The target was the lysozyme inhibitor LprI-like N-terminal domain-containing protein from Halomonas.

Target sequence: MMHTAIRHSIGILLLAAPMTGLAQGEAPPTRGSHPIDLKADSCMEEGEWHTPAMLDCAADAYDDWQAEVERLASRLSGRLGGEARDALALAQQQWALARDADFAFIAAYYADLQHAEEGYADDETREMIGDTPWPLAEQLRRNAVLEDRAYQLQRYLDGLEELPGRSSLPR

Starting minibinder: QSLKERLMELADKIEEKVENDDDDEEVEKLIKKAQYMINRFELLSDGNSGDYALRFFRKKLRKAREKLRR

Modelled complex:
Amino acid sequence: MMHTAIRHSIGILLLAAPMTGLAQGEAPPTRGSHPIDLKADSCMEEGEWHTPAMLDCAADAYDDWQAEVERLASRLSGRLGGEARDALALAQQQWALARDADFAFIAAYYADLQHAEEGYADDETREMIGDTPWPLAEQLRRNAVLEDRAYQLQRYLDGLEELPGRSSLPR
Amino acid sequence: QSLKERLMELADKIEEKVENDDDDEEVEKLIKKAQYMINRFELLSDGNSGDYALRFFRKKLRKAREKLRR
Repeated sequence: MMHTAIRHSIGILLLAAPMTGLAQGEAPPTRGSHPIDLKADSCMEEGEWHTPAMLDCAADAYDDWQAEVERLASRLSGRLGGEARDALALAQQQWALARDADFAFIAAYYADLQHAEEGYADDETREMIGDTPWPLAEQLRRNAVLEDRAYQLQRYLDGLEELPGRSSLPR
Repeated sequence: QSLKERLMELADKIEEKVENDDDDEEVEKLIKKAQYMINRFELLSDGNSGDYALRFFRKKLRKAREKLRR
């Protein structure tokens, strides 16, 4: 089930999609066109694509994805029977530990890339190997970890919604 | 509209503005937008189907930047 857009830019993309509703068979949103993505795009456009603004917008998107994971997990928990609900709670705890380990690796990975780039003193050489602001690239990869989990949880919810007339599974 | 389609349109817009010798500041903002979208596309792609598109966009963007510096 698609949630109503929170911001005008999110609503624009949702309005461009065909009729919303479970009975209409509307295709799910494409990765990269989630309301959170649209909000981040609008945020960056408002900041005229300057790097400090893009970093702030990406950090805001991080918080939005974290809230989305929590929202989807809570919603999924409410639809599950007790045994599956307990298993989901444990899975979420273990996912959070794995997430934090991923964040530690991501930080170390980009630190290595930054040290490798610093070996190129010439600005022209530095641009030939890449012009990606390392802090922004790191933030986006952290966001992607949360995004992947949100889509995993959404797929479970979608599976339950394919069973019409059932709002919760028996215990 | 897919992220790949939006990126293609942006790349074409940048190329056009560079060829028309438009305002360098405006083109630099579009290049920063394209870099962001390329990063998003890379993160959302799963394996080989995205690799050719990424190389294409990165190459177009590098060429546009080189023309701005001339």

All structures and binding effects described here were predicted by computation, not measured.

The interaction made by the R40E mutant was predicted to lose a great deal of strength against the parent, the best design so far. R40, on the binder's second helix, had formed salt bridges with target D37 and E147. The mutant had no reliable pose, probably because the edit set a negative charge between two acids.

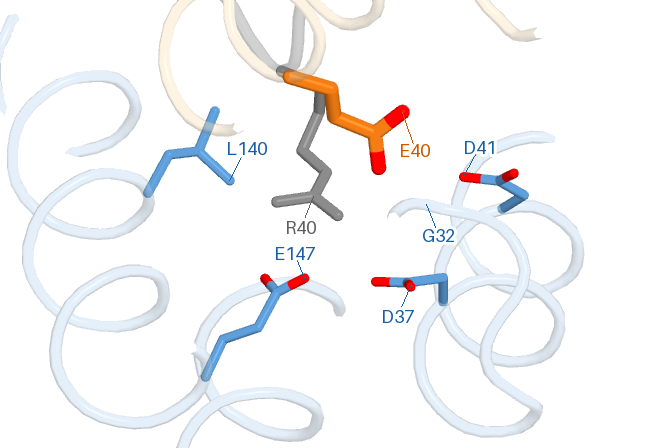
R40E near target D37 and E147, with the old side chain in gray, the new one in orange and target residues in blue. In every panel, a dashed line is a polar contact in that particular model; some don't hold up in repeat predictions, and the text doesn't count them.

R40Q gave a looser predicted binder than the parent. The glutamine only grazed target D37 and L140, and both salt bridges were gone. A neutral polar group apparently could not replace the arginine's charge and reach.

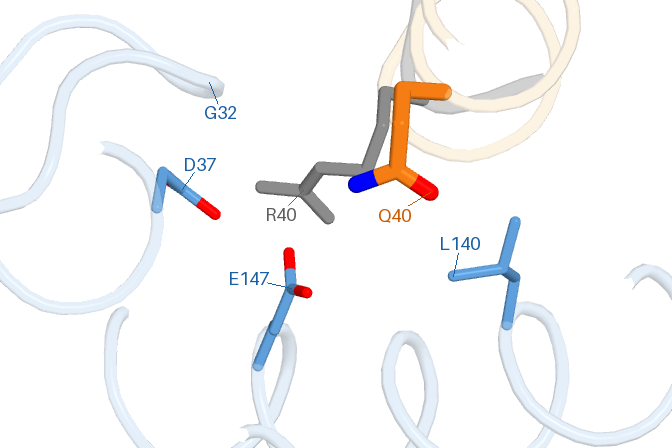
R40Q with target D37, L140 and E147.

In the predictions, Y36L appeared to compromise binding severely. Y36, also on helix 2, had hydrogen-bonded to target D41 and lain against M44, W49 and L140. Leucine lacks both the hydroxyl and the broad ring, and the mutant could not be placed with confidence.

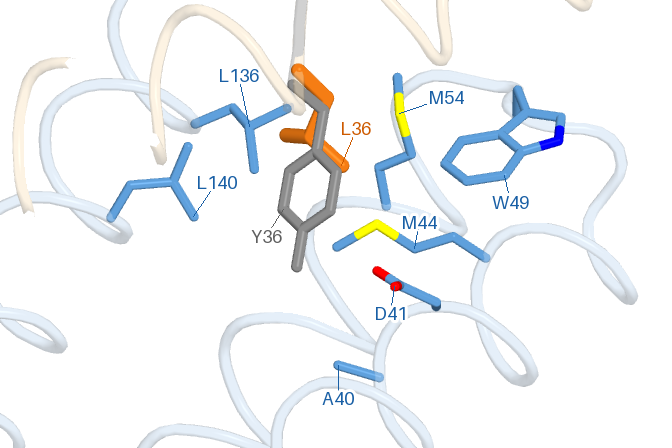
Y36L with target D41, M44, W49 and L140.

The R40N mutant's modelled interaction was far weaker than the parent's. No dependable pose emerged. Asparagine is uncharged and even shorter than glutamine, so it was probably poorly suited to spanning target D37 and E147.

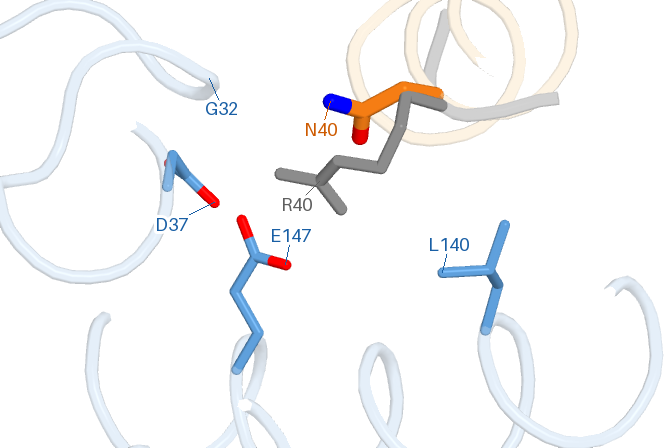
R40N laid onto the parent's pose, near target D37 and E147.

R69M gave about as tight a predicted binder as the parent, which was retained. R69, near the end of helix 3, had paired with target E127, whereas methionine made no lasting contact. That salt bridge seemed dispensable.

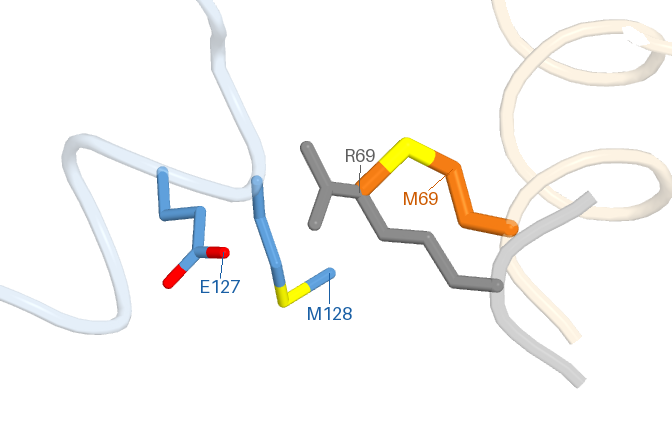
R69M with target E127 and M128.

Together, L43P and R69M appeared to damage computed binding severely. L43 had rested against target L140, R141 and A144, and the mutant had no trustworthy pose. Since R69M alone had been neutral, the proline was the likely cause: it cannot donate a backbone hydrogen bond and may have distorted helix 2.

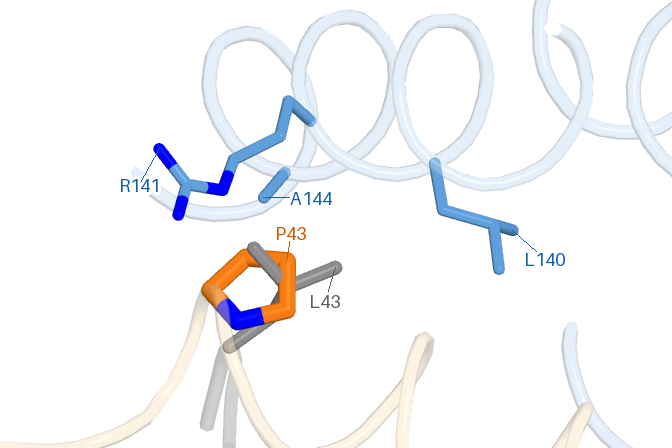
L43P with target L140, R141 and A144.

The Y36M mutant's interaction was predicted to fall far below the parent's in strength. Methionine still touched target M44, W49 and L140, but the hydrogen bond to D41 was lost, and a new salt bridge from binder R62 to target E127 did not compensate. Taken with Y36L, this suggested that hydrophobicity alone was not enough, and that tyrosine's ring, its hydroxyl or both mattered.

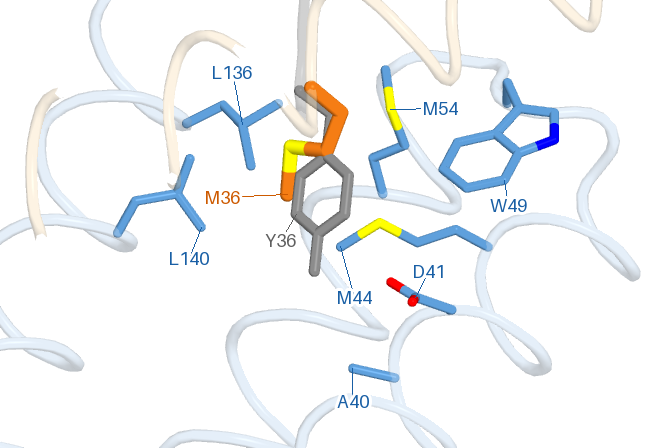
Y36M with target D41, M44, W49 and L140.

Q35A left the binder about as tight as the parent in the model, and was not carried forward. The glutamine on helix 2 had only brushed target D131, and alanine brushed D131 and T132, while binder N39 settled against target L140. There seemed to have been little to lose by shortening this side chain.

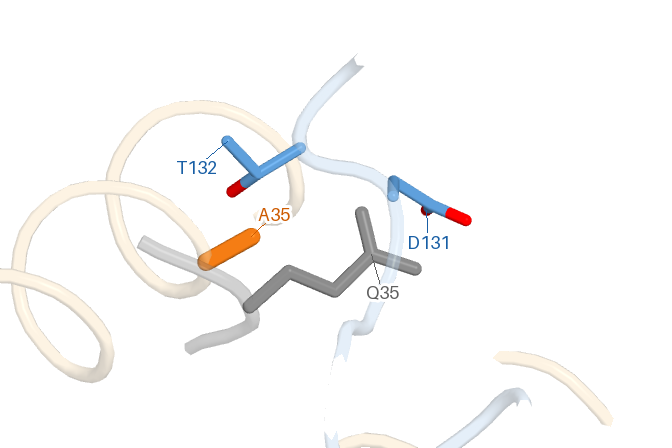
Q35A with target D131 and T132.

The pair L44D and R65K appeared to compromise predicted binding. On helix 2, D44 kept the leucine's contact with target R31 and added a salt bridge to it. On helix 3, K65 kept the salt bridge to target D131 but lost the arginine's packing there. Binder R40 also lost its bridge to target E147, perhaps disturbed by the new acid nearby, though the two edits' effects could not be separated.

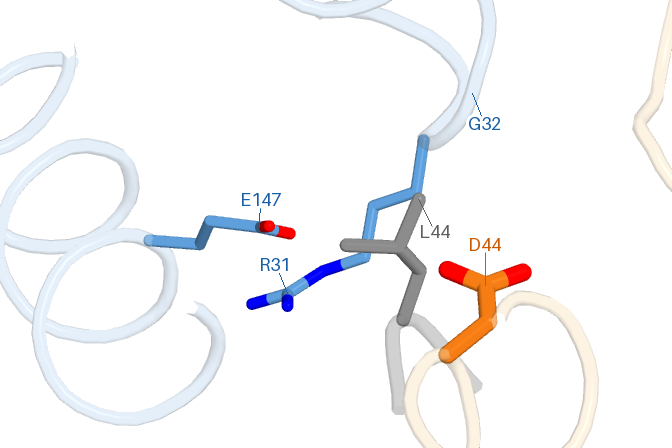
L44D with target R31, G32 and E147.

With K33L and R40K, the computed interaction became much weaker than the parent's. K33 had lain against target W49, R40 had bridged target D37 and E147, and the mutant yielded no credible pose. Lysine's positive charge may not have made up for arginine's broad, hydrogen-bonding tip, but K33L could also have been responsible.

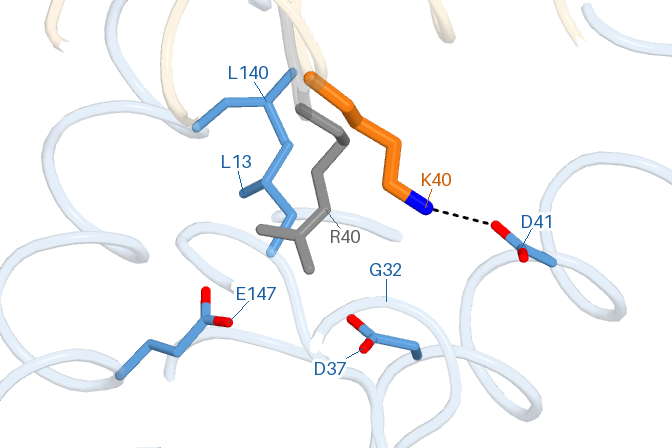
R40K with target D37, D41 and E147.

K33F produced a far looser predicted binder than the parent. The phenylalanine kept contact with target W49 and also reached D41, but the binder shifted. Its Y36 lost the hydrogen bond to target D41 and the packing against W49, picking up M54 instead, while its Q1 gained a backbone hydrogen bond to target S33. The added ring seemed to have crowded the tyrosine out of place.

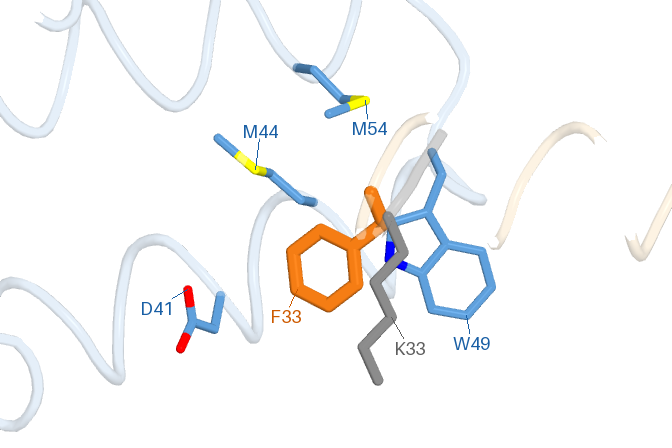
K33F with target D41, M44, W49 and M54.

In the model, L44K appeared to weaken binding sharply. Like the leucine, the lysine lay against target R31, but it now brought two positive charges together. It formed a salt bridge with target E147, and the pose moved. Repulsion from R31, or competition with binder R40 for E147, may have outweighed the new pairing.

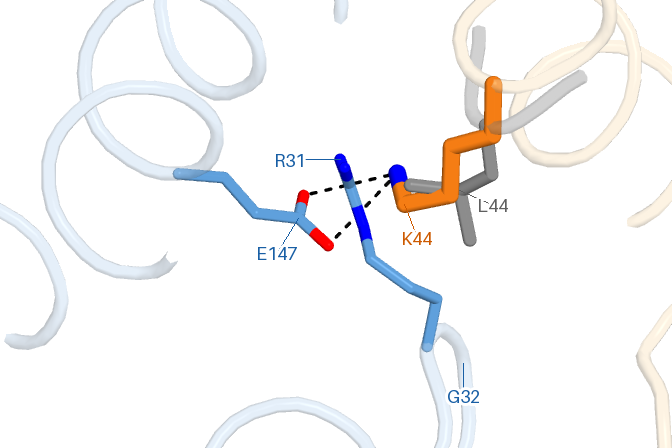
L44K with target R31, G32 and E147.

The interaction made by the N39F mutant was predicted to gain strength over the parent. N39, on helix 2, had scarcely reached target A137 and L140, whereas phenylalanine packed against both and against R141. The ring probably covered a largely nonpolar patch that the small amide had left underused. Binder Q1 gained a backbone hydrogen bond to target S33, and binder Y36 lost its hydrogen bond to target D41, so that bond was apparently not essential here. This mutant became the parent.

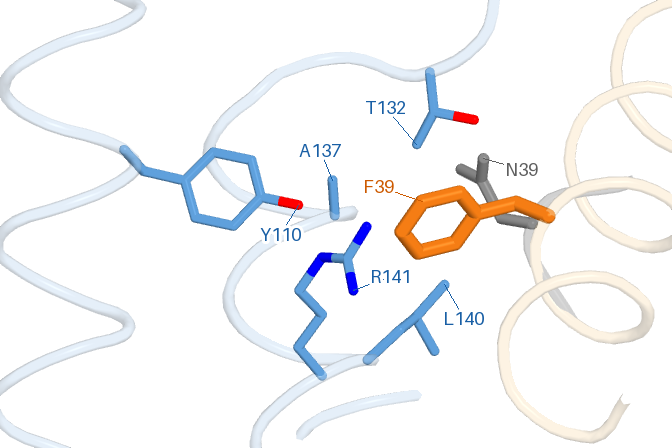
N39F with target A137, L140 and R141.

L43I with L44V gave a binder predicted to be about as tight as the new parent, and neither edit was kept. I43 still met target L140 and R141, and V44 still met target R31, although binder K32 lost a hydrogen bond to target T51. Both positions seemed to tolerate another aliphatic side chain.

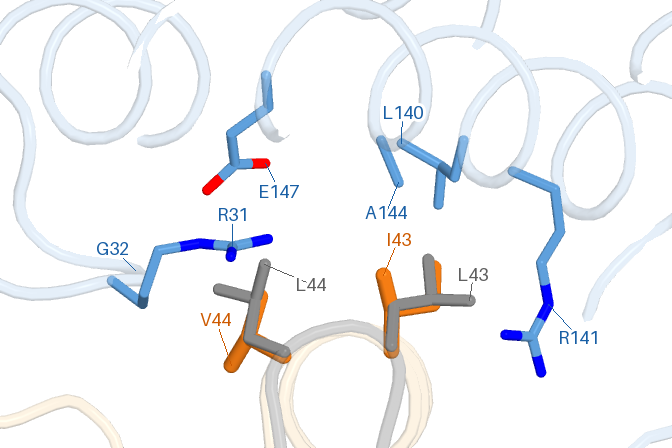
L43I and L44V with target R31, L140, R141 and A144.

K33Y combined with Q35H appeared to reduce modelled binding. Y33 lay against target W49 and H35 against target D131, as their predecessors had in the parent, but binder Y36 lost its contact with W49. This echoed K33F and again suggested crowding by a ring at position 33, though a contribution from Q35H could not be excluded.

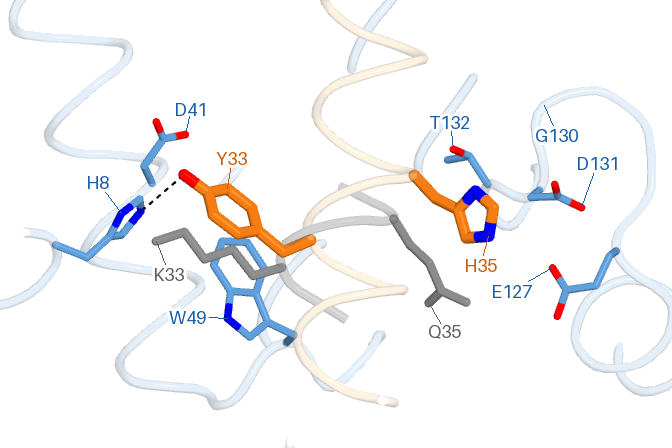
Q35H and K33Y with target D41, W49 and D131.

The S2P mutant's predicted interaction lost strength against the parent. S2, in the binder's N-terminal loop, had lightly touched target T30 and S33, while proline made no persistent contact. Binder Q1 and R6 both lost hydrogen bonds to target S33, and binder K29 lost its salt bridge to target E48 while gaining contact with W49. The rigid proline may have reshaped the terminus that lay along the target's loop.

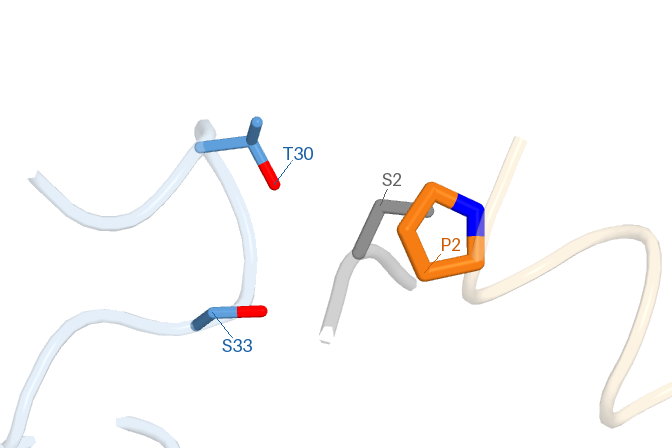
S2P with target T30 and S33.

A11L with K29R gave a tighter predicted binder than the parent. Position 11, on helix 1, had no stable target contact before or after. On helix 2, R29 still lay against target E48 but lacked the lysine's salt bridge, and binder K32 lost its hydrogen bond to target T51. The contacts did not explain the gain, and neither edit was tested alone. Both were carried forward.

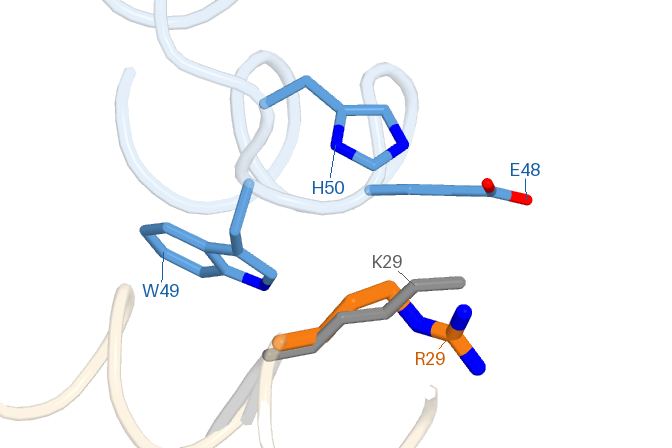
K29R with target E48, W49 and H50.

That mutant was the best design overall. It carried A11L, K29R and N39F, had a confidently modelled interface, and was predicted to bind better than the starting design.

Final sequence: QSLKERLMELLDKIEEKVENDDDDEEVERLIKKAQYMIFRFELLSDGNSGDYALRFFRKKLRKAREKLRR

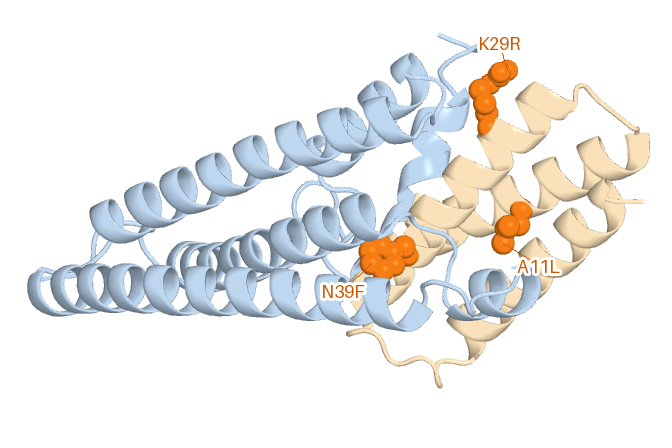
The final complex, with the target in pale blue, the binder in pale orange and side chains that differ from the start as orange spheres.

The predictions favored an interface carried by the binder's second helix. They favored arginine at position 40 between target D37 and E147, tyrosine at 36 against target M44, W49 and L140, and phenylalanine at 39 over target T132, A137, L140 and R141. Aliphatic side chains suited position 43, against target L140 and R141, and position 44, against target R31. Lysine was the best residue tried at 33, beside target W49. Around this core, binder Q1 and R6 held target S33, R6 also engaged target G32 and D41, and binder R65 paired with target E127 and D131. L11 and R29 were favored as a pair, while the side chains at 35 and 69 seemed less important in the starting design.

The predictions argued against replacing binder R40, swapping Y36 for a nonaromatic hydrophobic residue, placing a ring at 33, or putting proline at 2 or 43. They also disfavored lysine at 44, and possibly aspartate. A new salt bridge was no guarantee of better predicted binding, especially when the existing pose or core contacts were disturbed.